Editing a minibinder against a bacterial tautomerase

The starting design was an 85-residue helical minibinder set against a tautomerase family protein from Pseudomonadota. Every structure and binding outcome described here was computed, not measured.

Target sequence: MPFTRIALREGKSAEYRRALSEGVHCALQHAFAVPVDDIFMTVTEHSADNFFYGRDYLGIARSDDLVMIQITANNTRTLEQKRELYRLIADQLAQRPGVRREDVFVSLVEVLKEDWSFGNGIAQYVS

Starting binder sequence: SKYEKEVLKEVLEIQRKAAKNVDSRKEAIEIFLEVYDKLKALGLDKLAIKLYDIFQDNSDDYKKAFYNQAKALKKFMKEEYGYED

Backbone model:
Amino acid sequence: MPFTRIALREGKSAEYRRALSEGVHCALQHAFAVPVDDIFMTVTEHSADNFFYGRDYLGIARSDDLVMIQITANNTRTLEQKRELYRLIADQLAQRPGVRREDVFVSLVEVLKEDWSFGNGIAQYVS
Amino acid sequence: SKYEKEVLKEVLEIQRKAAKNVDSRKEAIEIFLEVYDKLKALGLDKLAIKLYDIFQDNSDDYKKAFYNQAKALKKFMKEEYGYED
């Protein structure tokens, strides 16, 4: 069960934003075994005045096309699966919609199953 | 329900074979996603979610994941249909 937030600069088409969501979901399916219907994502657009980042931090040259991706997921995955996730996200987004690998920023936030309520004010994993 | 039983028996056999024979993470994930889809198609959402939970909890040993899924499925089939193996 992942919850994903995708942030980018305004000005991309709806098709571009859909491709971001679909590419990240595909990576989650094949790296984290996330079923196709287990999808919870937001894509948010920001003006240049609301979107700040290190254009060269760690020697990685980032452009105006930077996509920052935060994924909240259960803490049940190995380091190797996390590496596979990061690789697959970069691969998927490079293919469609064509984001440079340097412009794919991923932060994985691990949580416990008790940290979820999927609706109705219930912790479904621990009920 | 006769159709449901037949699908569940097929799933159980898939899981038992995978518990013995699966040799890659990619193959294991593909098999699990197929199992999940079959259960969802039967309207067995709670069971599908339970098997998904077992799979993600055993991400370091997918043979163990399938073994534990097979146990859970067999228990469900015994409770719902009186299945004996």
């Amino acid at each position: 069960m992942p919850f994903t937030r995708i942030a980018l600069r305004e000005g991309k088409s709806a098709e571009y934003r859909r491709a971001l969501s679909e590419g990240v979901h595909c990576a989650l399916q094949h790296a984290f075994a996330v079923p196709v219907d287990d999808i919870f994502m937001t894509v948010t657009e920001h003006s240049a005045d609301n979107f700040f980042y290190g254009r060269d931090y760690l020697g990685i040259a980032r452009s105006d096309d930077l996509v920052m991706i935060q994924i909240t997921a259960n803490n049940t995955r190995t380091l190797e699966q996390k590496r596979e996730l990061y690789r697959l996200i970069a691969d998927q987004l490079a293919q469609r919609p064509g984001v440079r690998r340097e412009d794919v920023f991923v932060s994985l936030v691990e949580v416990l199953k008790e940290d979820w309520s999927f609706g109705n004010g219930i912790a479904q994993y621990v009920s | 329900s006769k159709y449901e039983k037949e699908v569940l028996k097929e799933v159980l056999e898939i899981q038992r074979k995978a518990a013995k024979n699966v040799d890659s993470r990619k193959e294991a994930i593909e098999i699990f996603l197929e199992v999940y889809d079959k259960l969802k198609a039967l309207g067995l959402d709670k069971l599908a979610i339970k098997l998904y939970d077992i799979f993600q909890d055993n991400s370091d040993d997918y043979k163990k994941a399938f073994y534990n899924q097979a146990k859970a499925l067999k228990k469900f089939m015994k409770e719902e249909y009186g299945y004996e193996d």

The binder's second helix lay along the target's His30 to Asp37 stretch, with binder Ile29 and Leu33 against target Ala33, and binder Tyr36 and Lys40 engaging target Asp37. From the third helix, Tyr52 reached target Met1, Pro35 and Asp38, while Asp53 and Asp57 paired with target Lys113. Binder Gln56 and Ser59 hydrogen-bonded around target Thr76. Each round edited the incumbent, the best design so far, and was judged against it.

1. The predicted verdict on D53N/F55L was a greatly impaired binder. Binder Asp53 had formed a salt bridge with target Lys113, and binder Phe55 had rested on target Ala33. Losing a charge and an aromatic ring may both have mattered, but the variant could not be placed reliably enough to read its contacts.

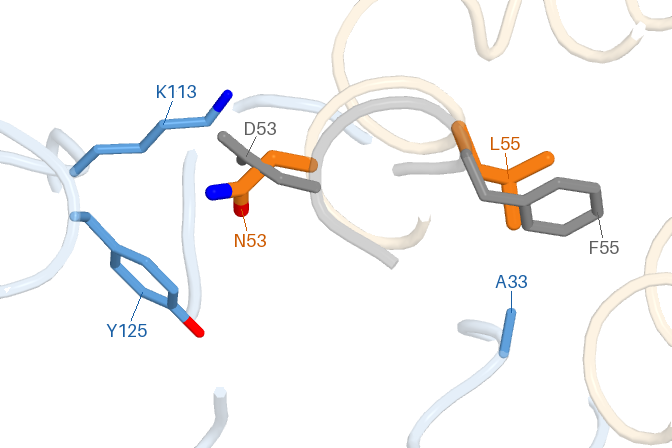
D53N/F55L near target Ala33, Lys113 and Tyr125, with old side chains gray, new ones orange and target residues blue. These views use one predicted model apiece and draw its polar contacts as dashes; the text goes by what most predictions agree on, which may be fewer bonds.

2. With R25M/Y62Q, the binder was predicted to grip the target far worse. Met25 lay against target Gln81 as Arg25 had, but Gln62 lost the tyrosine's hydrogen bond to that residue. Either the missing bond or the missing positive charge could have contributed.

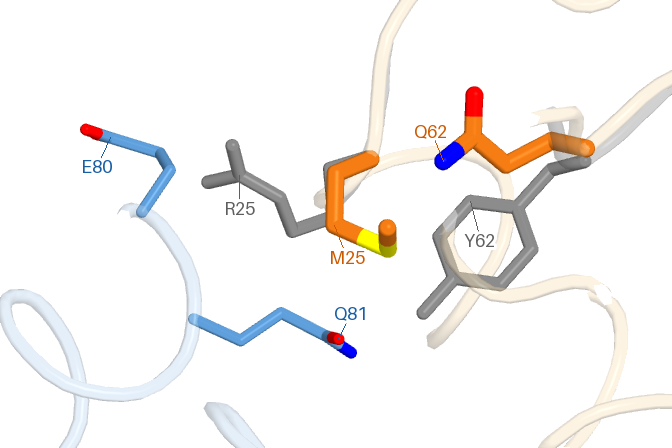
R25M/Y62Q with target Glu80 and Gln81.

3. I29M/D53Q greatly destabilized the modelled complex. Binder Ile29 had nestled against target His30, Ala31 and Ala33, and no dependable placement emerged for the variant. As in round 1, position 53 lost its charge, making the bridge to target Lys113 a suspect, though neither round isolated it.

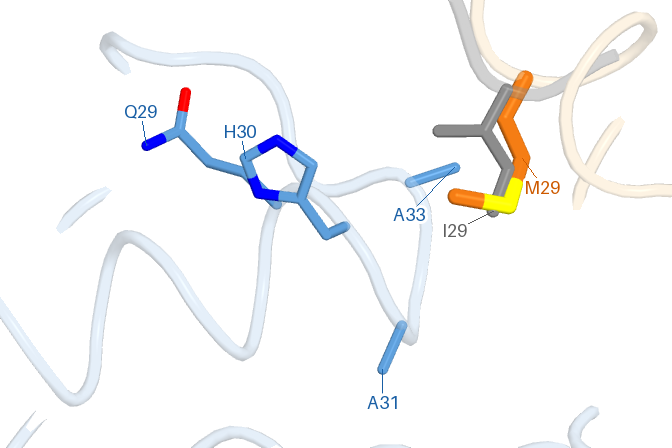
I29M with target Gln29, His30, Ala31 and Ala33.

4. Predicted binding under Q56G/Y62H was severely impaired. Binder Gln56 had hydrogen-bonded to target Asn74, Arg77 and Thr76, whereas glycine only grazed Thr76. His62 did not keep the bond to target Gln81. Glycine probably left a polar site unfilled, and it also tends to weaken helices.

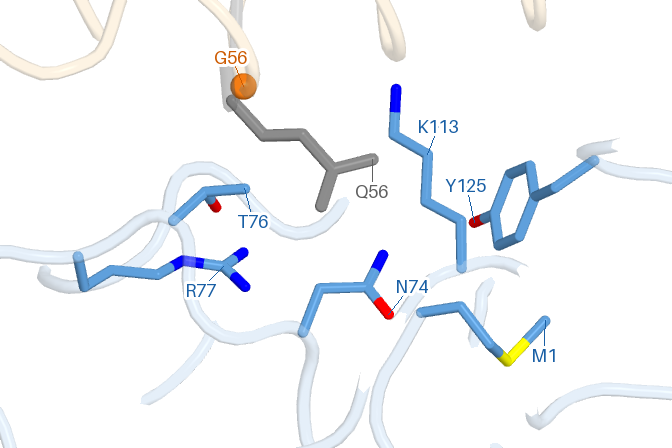
Q56G with target Asn74, Thr76 and Arg77.

5. For I49F/Q56E, the predicted verdict was an improved binder. Ile49 had made no lasting contact, but Phe49 reached target Phe118, Gln124 and Tyr125. Glu56 kept the bonds to target Asn74 and Thr76, added others to Tyr125 and the Met1 backbone, and formed salt bridges with Arg77 and Lys113. Aromatic packing and complementary charge both plausibly helped, and the pair entered the incumbent.

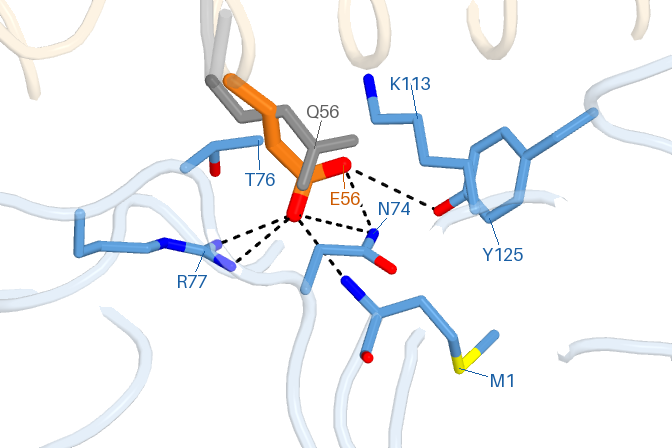
Q56E with target Met1, Asn74, Arg77 and Lys113.

6. With L33H/E84K, the binder was expected to hold the target better, and both edits were carried forward. Leu33 had leaned on target Ala33 and Pro35. His33 lay against target Gln29 and Ala33 and hydrogen-bonded to the backbone of Ala33 and Val34, suggesting that this stretch welcomed a polar ring. Binder Arg25 also gained a bond to the target Ala31 backbone. Position 84 had no consistent contact before or after, though an indirect effect remained possible.

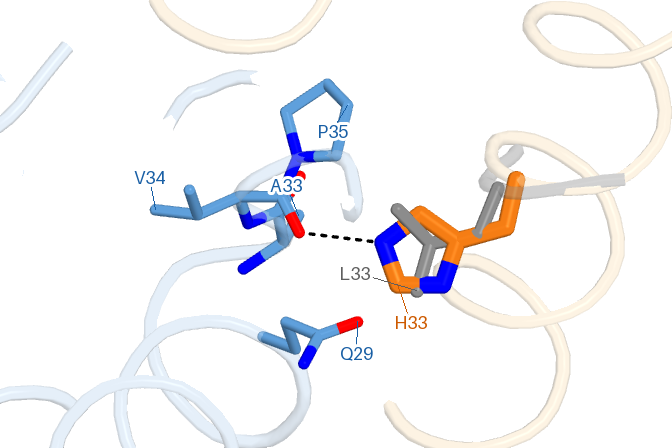
L33H with target Gln29, Ala33, Val34 and Pro35.

7. F49K/F55I destabilized the predicted complex. Lys49 traded the ring's broad packing for a hydrogen bond to target Tyr125, and Ile55 scarcely reached target Ala33. Binder His33 also lost its bonds to target Ala33 and Val34, finding the Gln29 backbone instead. Two aromatic surfaces had gone, which probably loosened the fit.

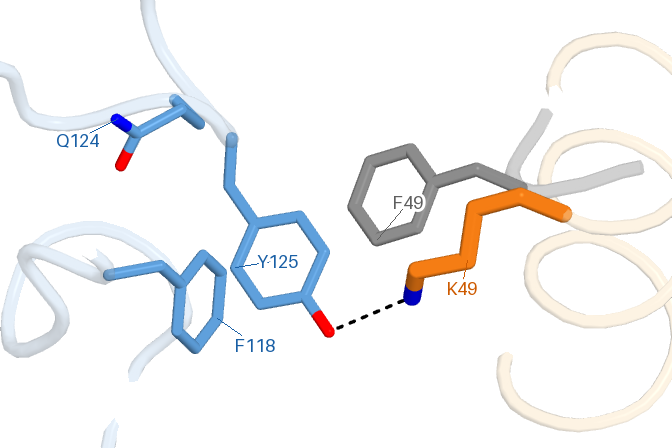
F49K with target Phe118, Gln124 and Tyr125.

8. Modelled binding under F49H/D53W was greatly impaired. His49 held none of the phenylalanine's contacts. Trp53 lay against target Tyr125, as Asp53 had, but gave up the salt bridge and backbone bond to target Lys113. Bulk at 53 apparently could not offset the combined loss of charge and packing.

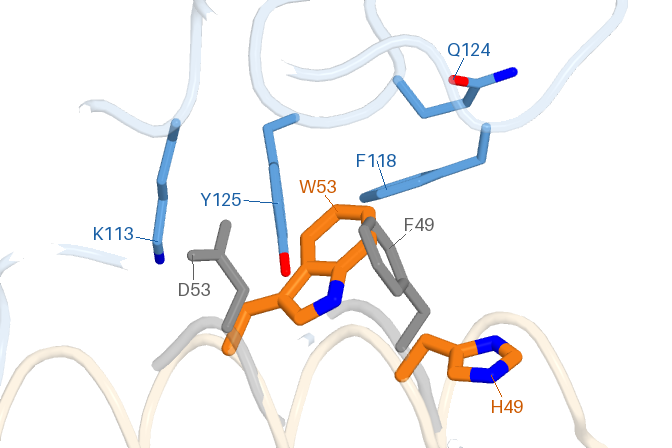
D53W/F49H with target Lys113, Phe118 and Tyr125.

9. The computed verdict on F49Q/D60G was a much poorer binder. Gln49 only brushed target Tyr125, while position 60 stayed marginal near target Thr78. Binder Arg25 exchanged its bond to target Ala31 for a salt bridge with target Glu80. Lost aromatic packing was a likely cause, although glycine may also have loosened the binder's loop.

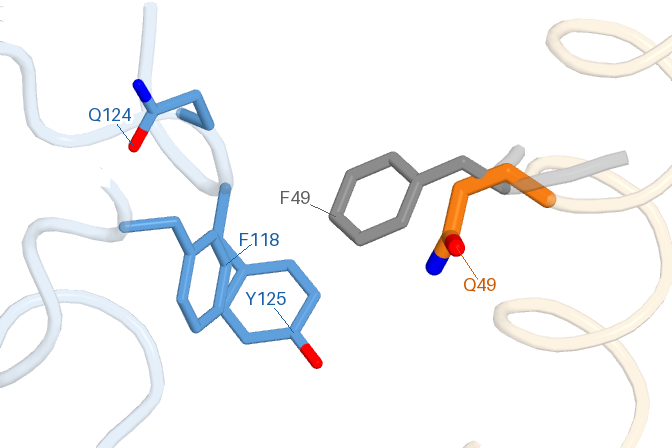
F49Q with target Phe118, Gln124 and Tyr125.

10. With Q15L/Y62P, the binder was predicted to grip the target better, and this variant became the incumbent. Neither Leu15 nor Pro62 made a lasting target contact, and Tyr62 had by then only skimmed target Gln81. The contacts did not explain the gain. Proline at the start of the fourth helix might have steadied the binder itself.

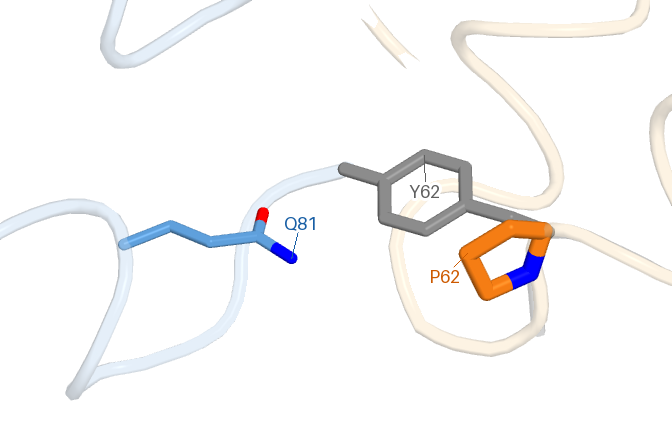
Y62P with target Gln81.

11. I29L/S59Q weakened the modelled complex. Leu29 still met target Ala33. Binder Ser59 had used its hydroxyl to bond to target Gln81 and the Thr76 backbone, and the longer Gln59 bonded to the target Phe32 backbone instead. Binder His33 lost its backbone partners too, so the cost may have been spread across both sites.

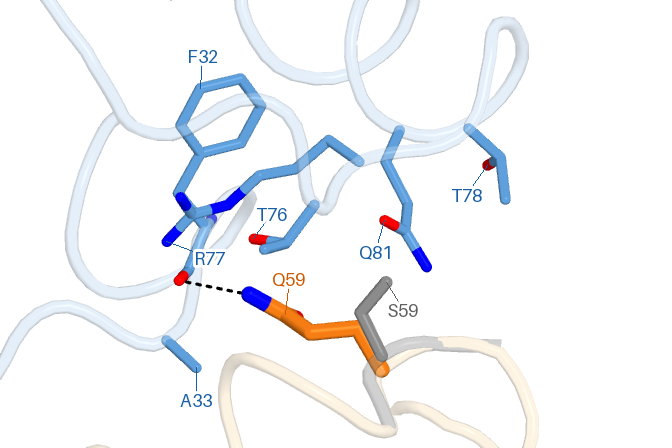
S59Q with target Phe32, Thr76 and Gln81.

12. Predicted binding under I29M/F32W was impaired. Met29 kept the contact with target Ala33. Binder Phe32 had rested on target Pro35, but Trp32 packed against Ala33 and bonded to its backbone. The larger ring may have displaced binder His33, whose bonds moved from target Ala33 and Val34 to Gln29.

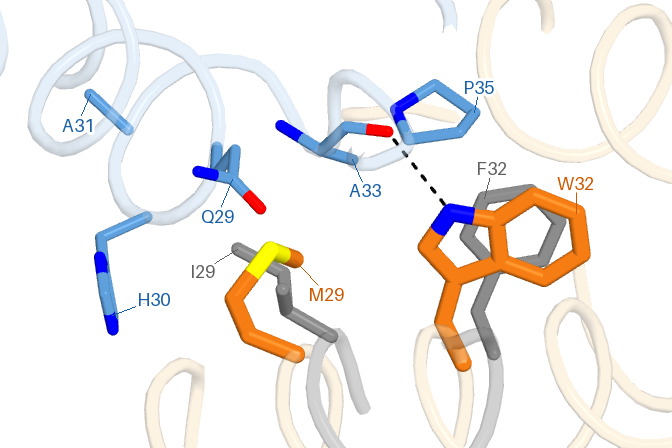
I29M/F32W with target Gln29, Ala33 and Pro35.

13. For R25L/E56Q, the predicted verdict was an impaired binder. Leu25 stayed against target Gln81 but lost the bond to the target Ala31 backbone. Gln56 made several hydrogen bonds, yet gave up the one to target Met1 and the salt bridges to target Arg77 and Lys113. This fitted a preference for negative charge at 56, without separating it from the loss of Arg25.

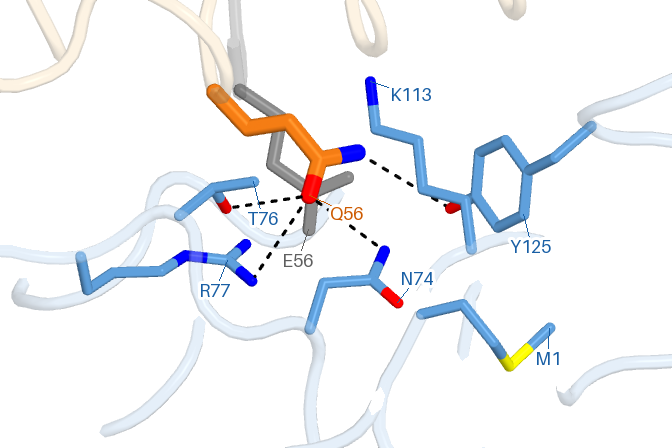
E56Q with target Met1, Asn74, Arg77 and Lys113.

14. With F49L/S59T, the modelled grip on the target was worse. Thr59 preserved the serine's bonds to target Thr76 and Gln81, while Leu49 made only glancing contact with target Phe118, Gln124 and Tyr125. That pointed toward position 49, where hydrophobicity without the ring's reach seemed insufficient.

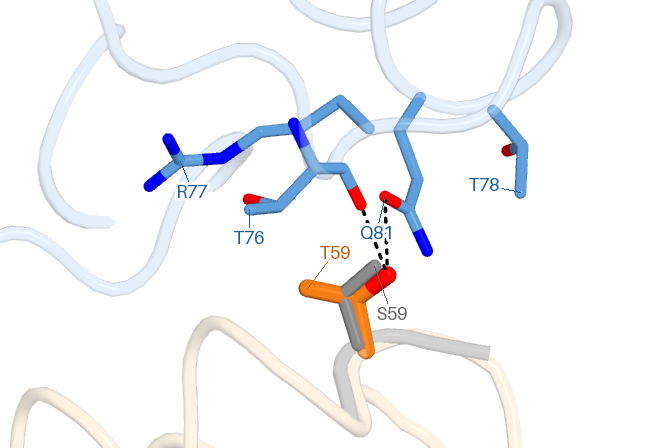
S59T with target Thr76 and Gln81.

15. F49T/S59P sharply destabilized the predicted complex. The short Thr49 lost touch with the target. Pro59 lay against target Thr76 and kept a backbone bond to target Gln81, but had no hydroxyl for the serine's other bonds. Losing anchors at both ends of this stretch plausibly explained the large drop.

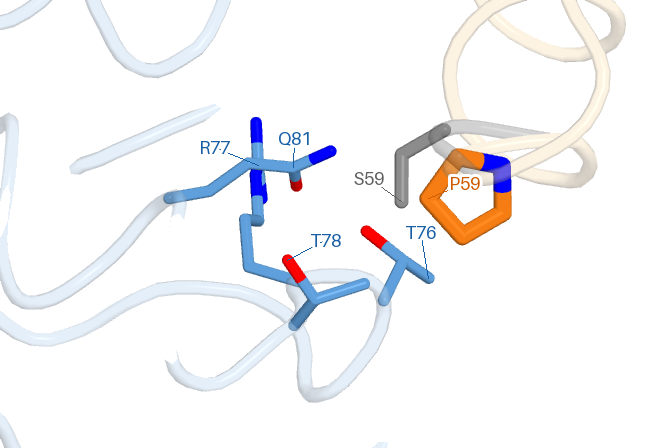
S59P with target Thr76, Arg77 and Gln81.

16. Expected binding under F32L/D57R was severely impaired. Leu32 left target Pro35 and only grazed target Ala33. Arg57 put a positive charge beside target Lys113, probably turning the aspartate's attraction into repulsion. Binder Tyr52 also lost its bonds to target Met1 and Asp38.

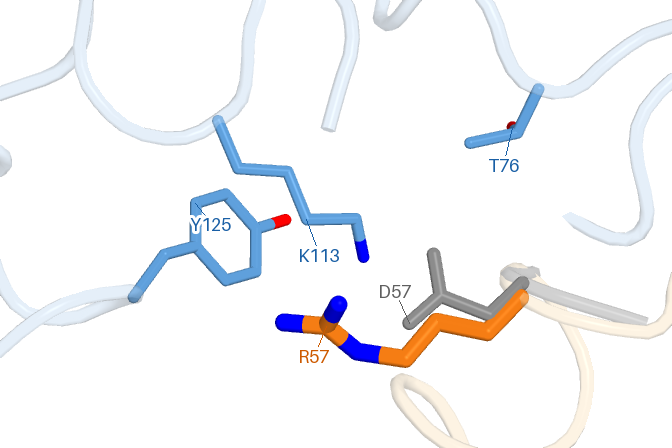
D57R with target Thr76, Lys113 and Tyr125.

17. The computed verdict on Y36D/D60E was a weaker binder. Tyr36 had covered target Pro35 and Asp37 and hydrogen-bonded to the latter. Asp36 still met Pro35 but brought a like charge near Asp37. Glu60 gained packing on target Thr78, apparently too little to compensate.

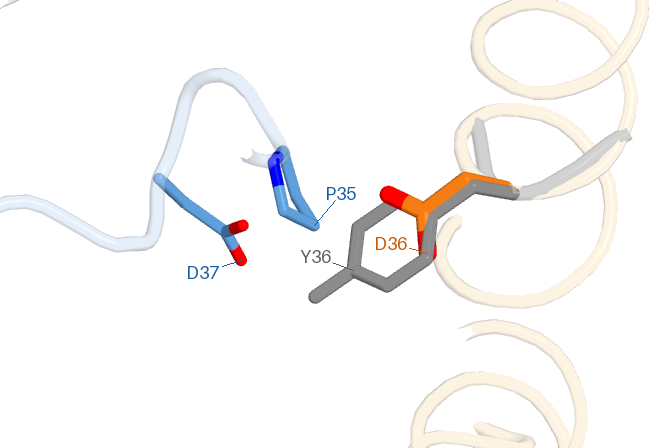
Y36D with target Pro35 and Asp37.

18. With Y36N/S59L, the binder was predicted to hold the target far worse. Asn36 touched target Pro35 but no longer engaged Asp37. Leu59 packed against target Phe32, Arg77 and Gln81 at the expense of the hydroxyl's bonds, and binder Arg25 and His33 lost bonds to the target backbone. The extra nonpolar contact seemed a poor exchange for those polar ones.

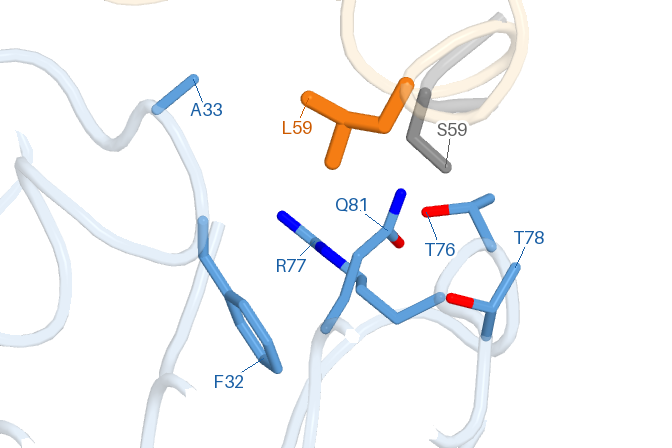
S59L with target Phe32, Thr76, Arg77 and Gln81.

19. F49L/D53N destabilized the computed complex. Leu49 hardly reached target Tyr125, and Asn53 replaced the salt bridge to target Lys113 with a neutral hydrogen bond. Since F49L had also accompanied a loss in round 14, the separate cost of D53N remained uncertain.

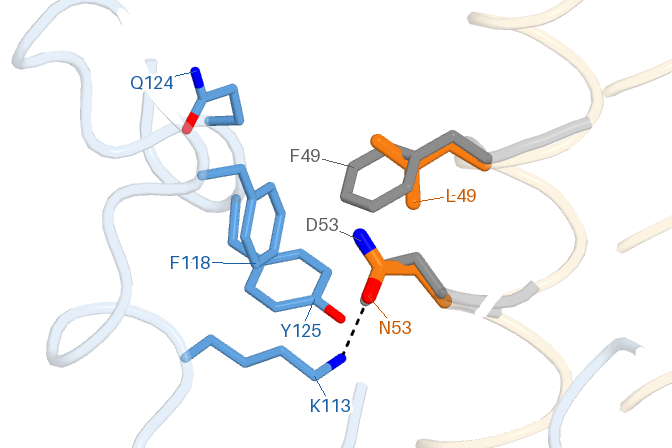
D53N/F49L with target Lys113, Phe118 and Tyr125.

The best design overall was the incumbent from round 10, carrying Q15L/L33H/I49F/Q56E/Y62P/E84K. It was predicted to bind far better than the starting design, with a confidently modelled interface.

Final binder sequence: SKYEKEVLKEVLEILRKAAKNVDSRKEAIEIFHEVYDKLKALGLDKLAFKLYDIFEDNSDDPKKAFYNQAKALKKFMKEEYGYKD

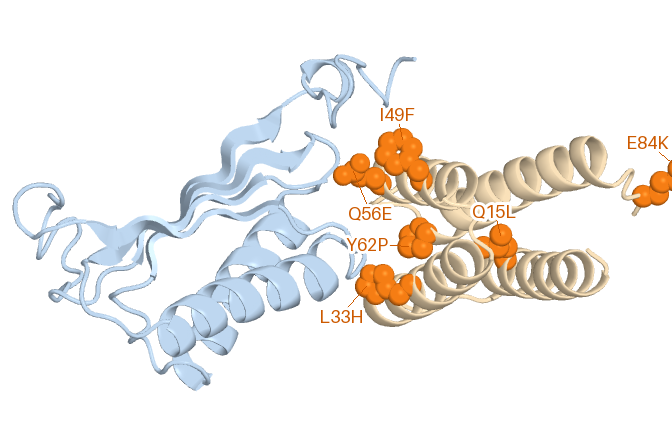
The whole final complex, with the target pale blue, the binder pale orange and side chains that differ from the start as orange spheres.

Because edits always came in pairs, the preferences of single positions were inferences. On the binder's third helix, the predictions favored an acidic cluster of Asp53, Glu56 and Asp57 facing target Lys113, with Glu56 also reaching target Arg77. They favored phenylalanine at 49 against target Phe118 and Tyr125, and a small hydroxyl side chain at 59 for target Thr76 and Gln81. Binder Phe55 covered target Ala33, while Tyr52, never edited, linked target Met1, Pro35 and Asp38.

On the second helix, the predictions favored Arg25 and His33 bonding to the target backbone at Ala31, Ala33 and Val34, with Ile29 on target Ala33 and Phe32 on target Pro35. Binder Tyr36 and the unedited Lys40 held target Asp37. The changes to avoid, by these predictions, were removing the acidic charges, placing positive charge near target Lys113 or negative charge near target Asp37, putting smaller or polar residues at 49, dropping the hydroxyl at 59, and disturbing the backbone bonds made by binder His33.